# Fitting a minibinder to an exposed strand edge

An exposed β-strand offers backbone hydrogen bonds to almost any partner strand, so a selective binder must also suit the greasy and charged side chains around it. Here that edge belongs to the Abnormal cell migration protein 18-like fibronectin type I domain-containing protein of Bursaphelenchus.

Target sequence: MLIVHLLLFCAASQLINSSPIKTRQTLGACLDPLGGRRKVGEEWQYDRKFARRCVETKNGWRIETFACILPNGEWVKIGESRNGANCERDEYGVTKLSLPFTLKCGSRENGEQWDEEEFRKECHYGTIKPVGCYTRYRHLIPANGVWVEKNVTYKCILTSKGLAMSSDSVMRSQ

Starting 76-residue minibinder: MKVQEFPGEKGKWLLIELEGRTFLVEVEPEEDSDDEDEPKRYYLTVFAPDGKIFAYEFETSGKDLLKVIERLLKEL

Predicted structure:
Amino acid sequence: MLIVHLLLFCAASQLINSSPIKTRQTLGACLDPLGGRRKVGEEWQYDRKFARRCVETKNGWRIETFACILPNGEWVKIGESRNGANCERDEYGVTKLSLPFTLKCGSRENGEQWDEEEFRKECHYGTIKPVGCYTRYRHLIPANGVWVEKNVTYKCILTSKGLAMSSDSVMRSQ
Amino acid sequence: MKVQEFPGEKGKWLLIELEGRTFLVEVEPEEDSDDEDEPKRYYLTVFAPDGKIFAYEFETSGKDLLKVIERLLKEL
Repeated sequence: MLIVHLLLFCAASQLINSSPIKTRQTLGACLDPLGGRRKVGEEWQYDRKFARRCVETKNGWRIETFACILPNGEWVKIGESRNGANCERDEYGVTKLSLPFTLKCGSRENGEQWDEEEFRKECHYGTIKPVGCYTRYRHLIPANGVWVEKNVTYKCILTSKGLAMSSDSVMRSQ
Repeated sequence: MKVQEFPGEKGKWLLIELEGRTFLVEVEPEEDSDDEDEPKRYYLTVFAPDGKIFAYEFETSGKDLLKVIERLLKEL
């Protein structure tokens, strides 16, 4: 039965298709100005409120925005709504995210601030935002801020893992 | 439309008076460019007078940027 061997031909075709002579199209079709090459169908974000993808067109490839990203990290496709937020595109190609006032951070209201150890935080549309660092004297240094007291420099540093605080002695010149 | 610019951390801030309403707009270009005629991508965050917040993403030239912003604010 020749039909029963169809699986063997599919396997052989897969081996041929893995040839090292692949075209530029399979390695990276879209050129993302910030992230390098992107494959067709690849989806990505960076620290913006919008998600992009690489799509194939009649005459090549293009990067398009296809979703909004809420402050809590959820994606909302263009034309959809979630938790009162709307993601839409107008006839001019402008993508718009409308944020609801009512997004909470667990039990915390939007705009509520609280302290966790030496760090102050705020609920900002469903995302916990770092506000600043307290010195041991309870002075609040804003995120990415600097405070100098008695020749000591205190820094409230925002890192990828959250707020950190450092201090260095300031040496006066003569 | 009356516009005041201020420097910002990721771009610039615009204080805009339009049709009796005041908006605060943060403008961030995706990349730095001196070419006012070349389209580039912009990100806006708009703080509307009623307290609502909107985010926008679009492409336009630098010379057309304020026209696009004005159109978007009029729709709010």

All structures here are computed, and every verdict on binding is a prediction drawn from a modeled interface, not a measurement.

Initially, binder residues 53, 55 and 57 pair with the backbone of target Leu99, Leu97 and Thr95. Each design modifies the best so far, called the reference.

## Design 1

What does Glu30Val do?

It gives a better predicted binder and becomes the reference. The loop glutamate forms a salt bridge with target Arg52 but lies near target Asp32; valine makes no lasting contact. Removing that repulsion may outweigh losing the bridge.

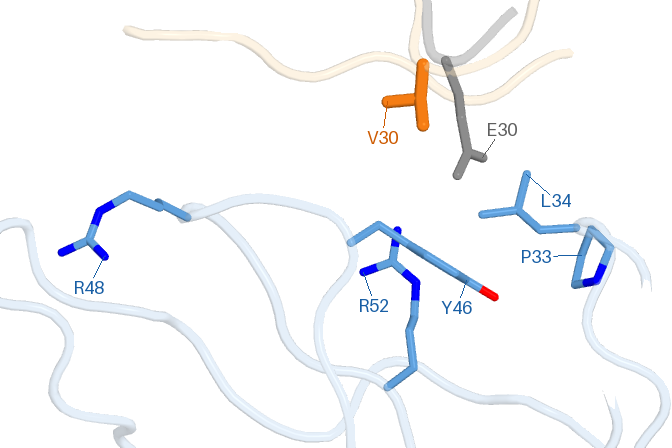
Glu30Val (old side chain gray, new orange) is shown with target Leu34, Arg48 and Arg52 (blue). Each close-up shows one of several predicted models, with close polar atoms joined by dashes; the discussion ignores those that don't recur across predictions.

## Design 2

How does Arg41Glu/Ile53Phe/Phe58Leu fare?

It ranks far lower. No reliable pose emerges to explain why, but phenylalanine may be too bulky where isoleucine meets target Leu99 and Tyr125.

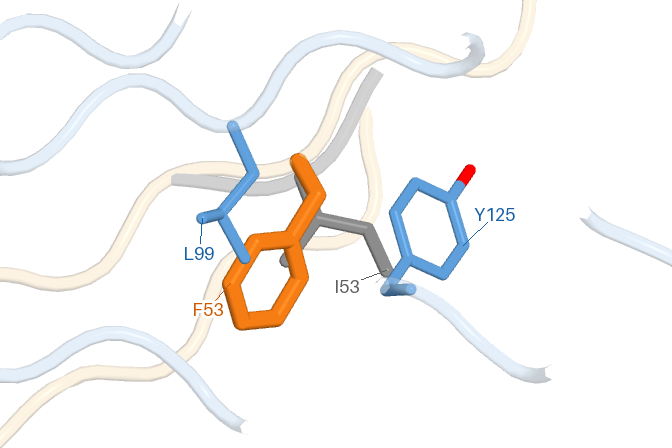
Ile53Phe is overlaid on the reference pose beside target Leu99 and Tyr125.

## Design 3

What follows from Tyr43Phe/Glu57Asp/Arg71Ser?

The result is a far poorer predicted binder, with uncertain placement. In the reference, binder Tyr43 hydrogen-bonds to target Asp47 and Arg52, while binder Glu57 and Arg71 form salt bridges with target Arg52 and Asp90, respectively. The missing hydroxyl, shorter acid or lost charge could each matter.

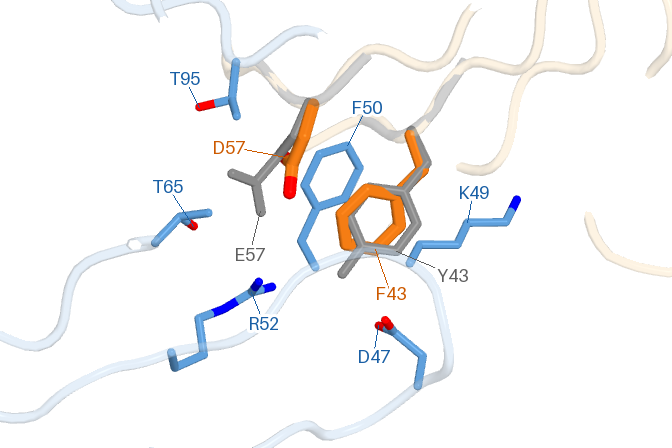
Glu57Asp and Tyr43Phe are overlaid on the reference pose near target Asp47, Phe50 and Arg52.

## Design 4

Where does Ile53Val/Ala55Asn/Tyr56Phe/Leu66Glu rank?

It ranks higher, and all four mutations carry forward. In a shifted pose, binder Val53 keeps isoleucine's contacts and adds target His124 and Thr127. Binder Asn55 stays backbone-paired and meets target Phe50, Phe56 still touches target Lys96, and helix residue 66 has no partner. Binder Phe6 and Glu9 also gain contacts. The smaller valine may let the strand settle closer, though its share is not isolated.

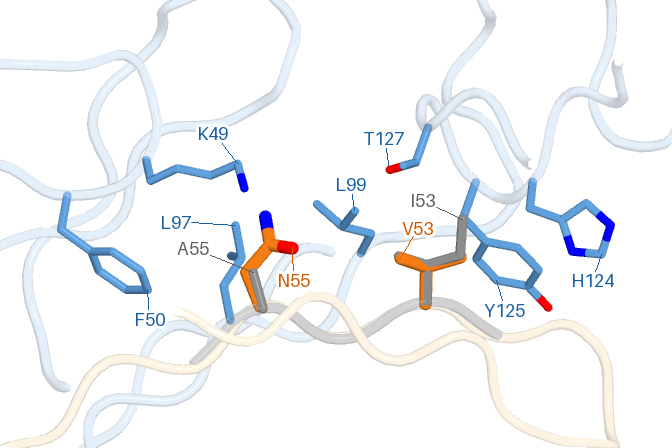
Ile53Val and Ala55Asn appear with target Phe50, Leu99 and Thr127, the old binder overlaid on the new pose.

## Design 5

What is the effect of Glu9Asn/Leu24Tyr/Glu26Thr/Glu57Tyr?

The set is predicted to be harmful. Binder Tyr57 preserves packing and backbone pairing but loses the salt bridge to target Arg52 and hydrogen bond to target Thr65. Binder residue 9 loses its bridge to target Lys161. These losses seem likelier causes than changes at positions 24 and 26, which only graze the target beforehand.

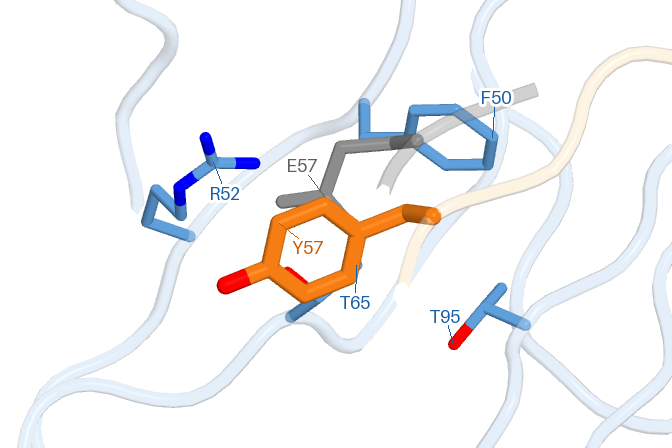
Glu57Tyr is shown with target Phe50, Arg52 and Thr65.

## Design 6

How does Phe47Trp/Gly51Asp/Val68Ile compare?

It ranks lower. Despite its larger ring, binder Trp47 loses target Ile128 and Lys129, and binder Val53 loses target Thr127. Binder Asp51 adds contacts with target His124 and Tyr125, apparently without compensating.

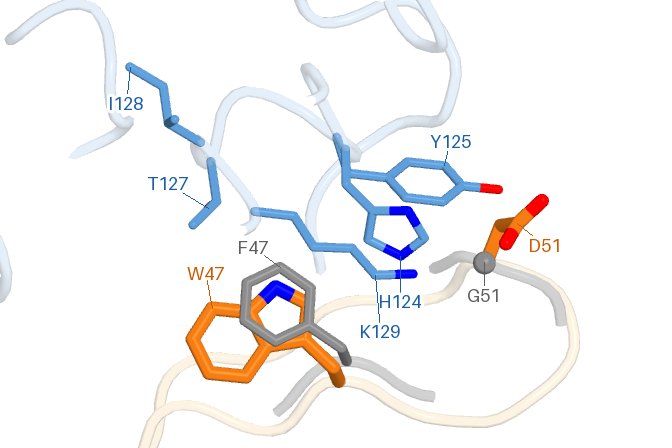
Phe47Trp and Gly51Asp appear beside target His124, Tyr125, Thr127 and Lys129.

## Design 7

What happens with Pro49Ser/Val53Ile/Thr60Val?

This is a poorer predicted binder. Isoleucine gives up target His124 and Thr127, the pose moves, and binder Phe6 and Glu9 lose their recent gains. Neither other position has a stable contact, so the extra carbon at 53 is the likeliest cause.

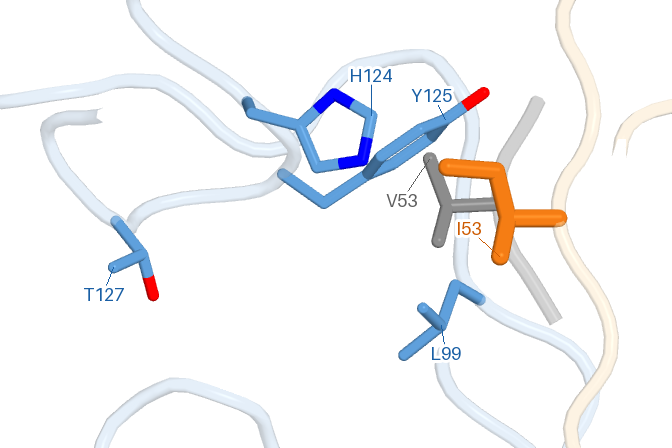
Val53Ile is shown with target Leu99, His124, Tyr125 and Thr127.

## Design 8

Where does Pro7Met/Pro39Lys/Arg41Glu/Phe58Leu land?

It ranks about level, and the reference stays. Binder Glu41 turns repulsion from target Arg52 into a salt bridge, without net benefit, and binder Leu58 still covers target Val94. Both mutations also occur in design 2, which points suspicion there toward Ile53Phe.

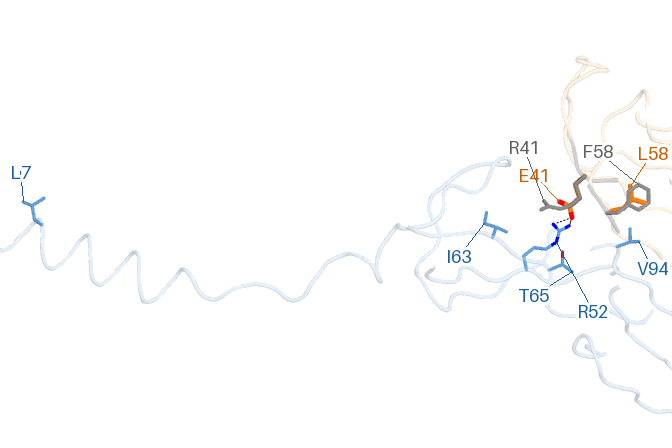
Arg41Glu and Phe58Leu appear with target Arg52 and Val94.

## Design 9

What does Asp64Lys change?

It is predicted to be harmless but is not kept. Neither side chain at this helix position engages the target steadily, which probably explains the tolerance for charge reversal.

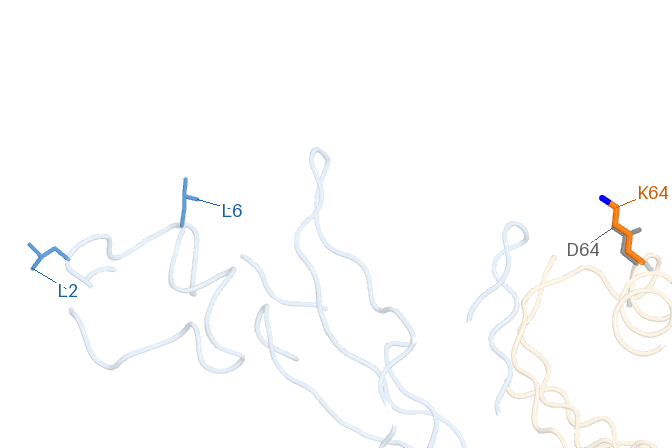
Asp64Lys is shown with target Leu2 and Leu6.

## Design 10

How does Leu24Phe/Phe54Tyr/Glu57Leu/Arg71Leu perform?

It ranks far lower. The binder docks differently, with residue 57 now beside target Glu118 and Met165. Leucines cannot form the bridges to target Arg52 and Asp90, which may help specify the original pose.

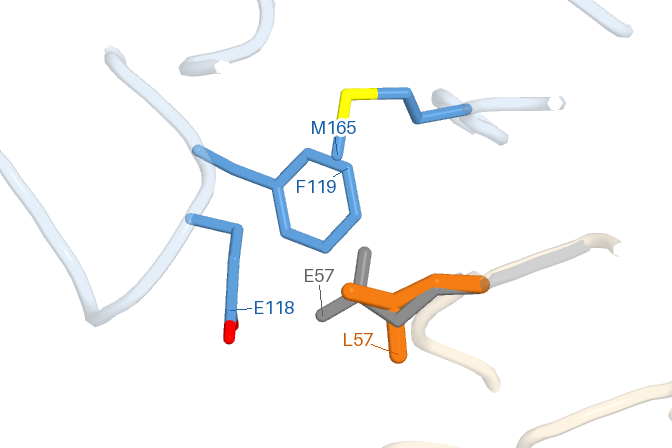
Glu57Leu appears with target Glu118 and Met165, the old binder overlaid on the new pose.

## Design 11

What comes of Gly11Ser/Pro39Ile/Thr60Val?

The trio is predicted to be helpful and enters the reference. The contacts do not explain why: binder residue 11 still only brushes target Ser160, the other two lack partners, and binder Glu9 loses its bridge to target Lys161.

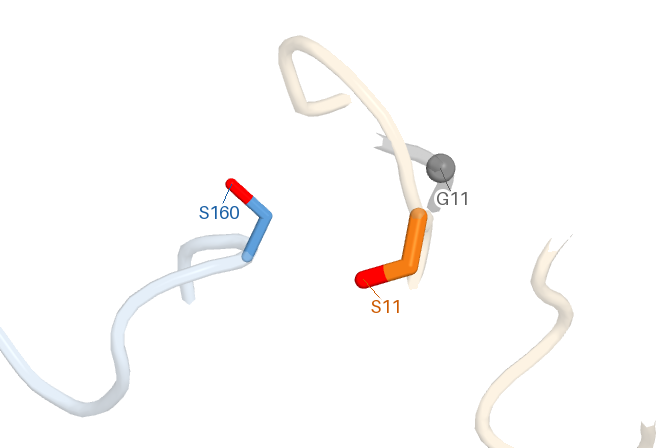
Gly11Ser is shown near target Ser160.

## Design 12

How does Leu24Glu/Thr45Trp/Phe47Asp/Gly51Tyr fare?

It is a much poorer predicted binder. The new acids abandon packing that spans target His124, Thr127 and Lys129, and binder residue 45 loses its hydrogen bond to target Lys49. Carboxylates are costly to strip of water, so this patch may prefer nonpolar cover despite its lysine.

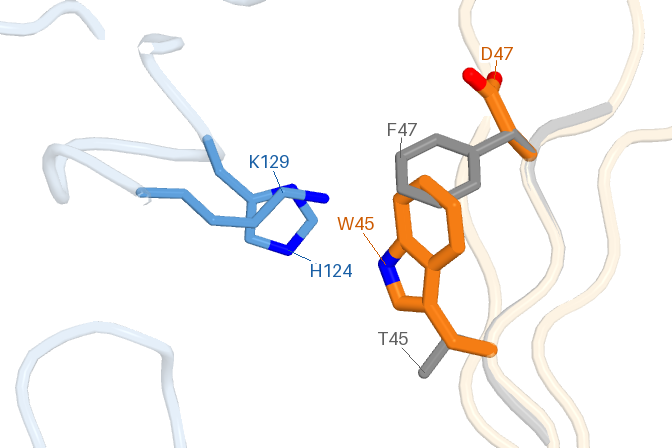
Phe47Asp and Thr45Trp appear with target His124 and Lys129, the old binder overlaid on the new pose.

## Design 13

Where does Trp13Phe/Phe56Asn/Arg71Trp rank?

It falls far below the reference. In a different pose, binder residue 13 leaves target Pro130, Leu158 and Thr159, residue 56 leaves target Val94 and Lys96, and residue 71 leaves target Asp90. Any of these losses could contribute.

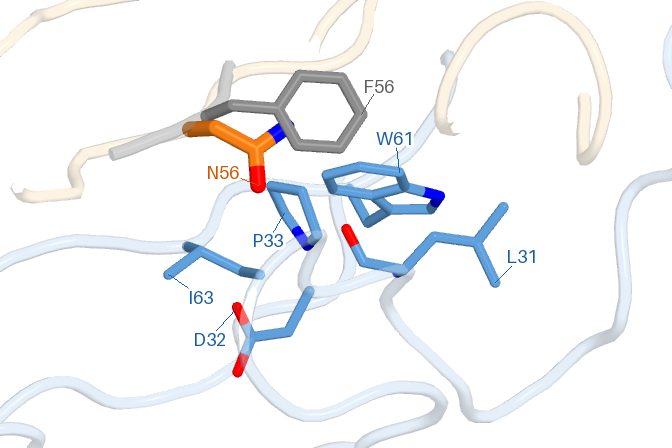
Phe56Asn appears near target Trp61, the old binder overlaid on the new pose.

## Design 14

What does Val30Ile/Phe47Tyr/Phe56Leu/Arg71His do?

The combination is predicted to be very harmful. The pose slips, and none of the four new residues holds a contact. The swaps look conservative, but histidine, shorter than arginine and usually neutral, is probably a poor partner for target Asp90.

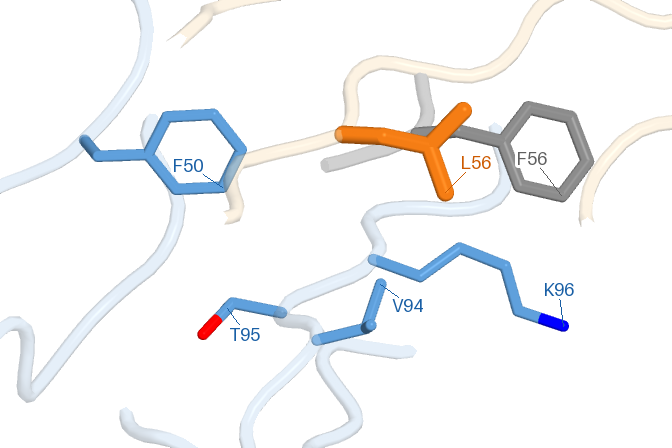
Phe56Leu is shown with target Val94 and Lys96.

## Design 15

How does Phe6Asn/Lys10Ala/Phe58Tyr/Arg71Asn compare?

It ranks much lower and cannot be placed reliably. Asparagines replace both the ring against target Asn144 and the charge paired with target Asp90; either is a plausible cause.

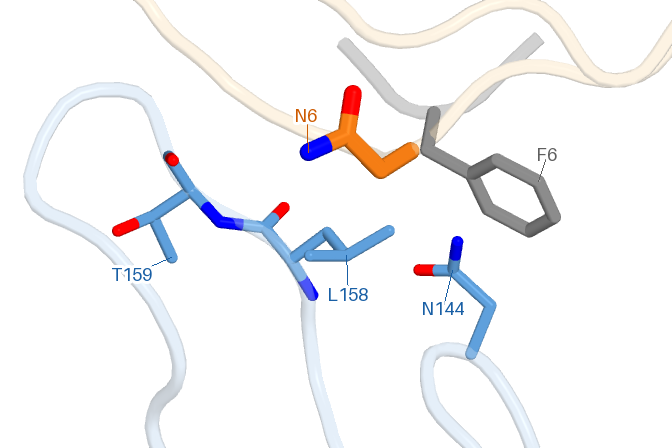
Phe6Asn is overlaid on the reference pose near target Asn144 and Leu158.

## Design 16

What does Val53Met do alone?

It makes a poorer predicted binder. Methionine keeps the backbone bond to target Leu99 but loses target His124 and Thr127, while binder Phe6 and Trp13 lose packing. A longer side chain here seems to unseat other parts of the interface.

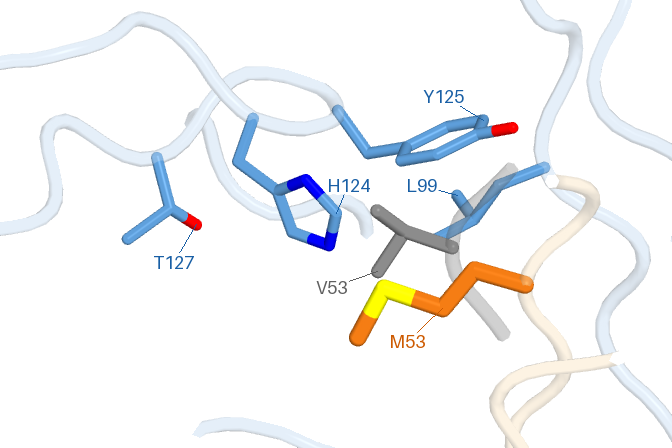
Val53Met is shown with target Leu99, His124, Tyr125 and Thr127.

## Design 17

What follows from Ser11Arg/Val30Leu/Phe56Tyr?

The ranking is essentially unchanged, and the reference stands. Binder Arg11 gains a hydrogen bond to the backbone of target Ser160, while binder Tyr56 keeps target Lys96 but loses Val94. The changes may be minor or may cancel.

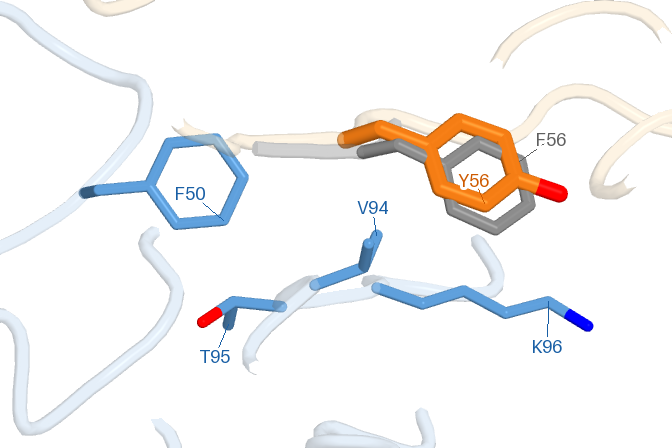
Phe56Tyr is shown with target Val94 and Lys96.

## Design 18

How does Val53Tyr fare?

It is predicted to be very harmful. Tyrosine loses the pairing with target Leu99 and the surrounding packing, meeting target Asn59 instead. The ring apparently cannot fit valine's niche.

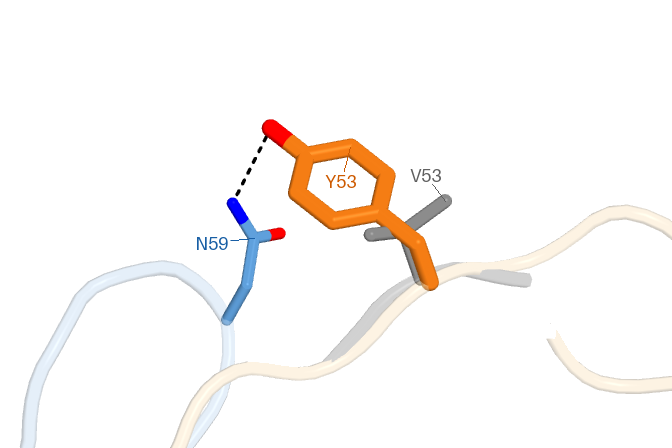
Val53Tyr appears with target Asn59, the old binder overlaid on the new pose.

## What this target wants

Design 11 is the best overall, a far better predicted binder than the start. It carries Gly11Ser/Glu30Val/Pro39Ile/Ile53Val/Ala55Asn/Tyr56Phe/Thr60Val/Leu66Glu.

Final sequence: MKVQEFPGEKSKWLLIELEGRTFLVEVEPVEDSDDEDEIKRYYLTVFAPDGKVFNFEFEVSGKDLEKVIERLLKEL

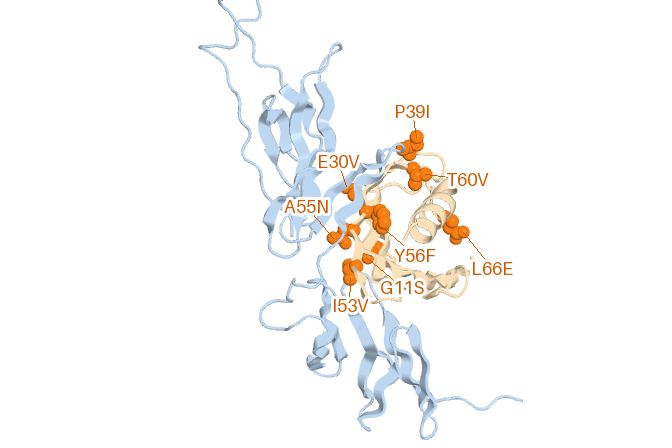
The final complex shows the target in pale blue, the binder in pale orange and side chains changed from the start as orange spheres.

The predictions favor a binder strand paired with target Thr95, Leu97 and Leu99, with compact valine at binder position 53. Single mutations argue directly against methionine or tyrosine there.

Evidence elsewhere comes mostly from combined mutations and is less certain. It favors binder Glu57 opposite target Arg52, binder Arg71 opposite target Asp90, and hydrogen-bonding hydroxyls on binder Tyr43 and Thr45. Nonpolar packing comes from binder Phe6, Trp13, Leu24 and Phe47, with phenylalanine or tyrosine at 56 and phenylalanine or leucine at 58.

The predictions disfavor an acid at binder position 30, acids in place of the packing residues at 24 and 47, loss of the charges at 57 and 71, and added bulk at 53.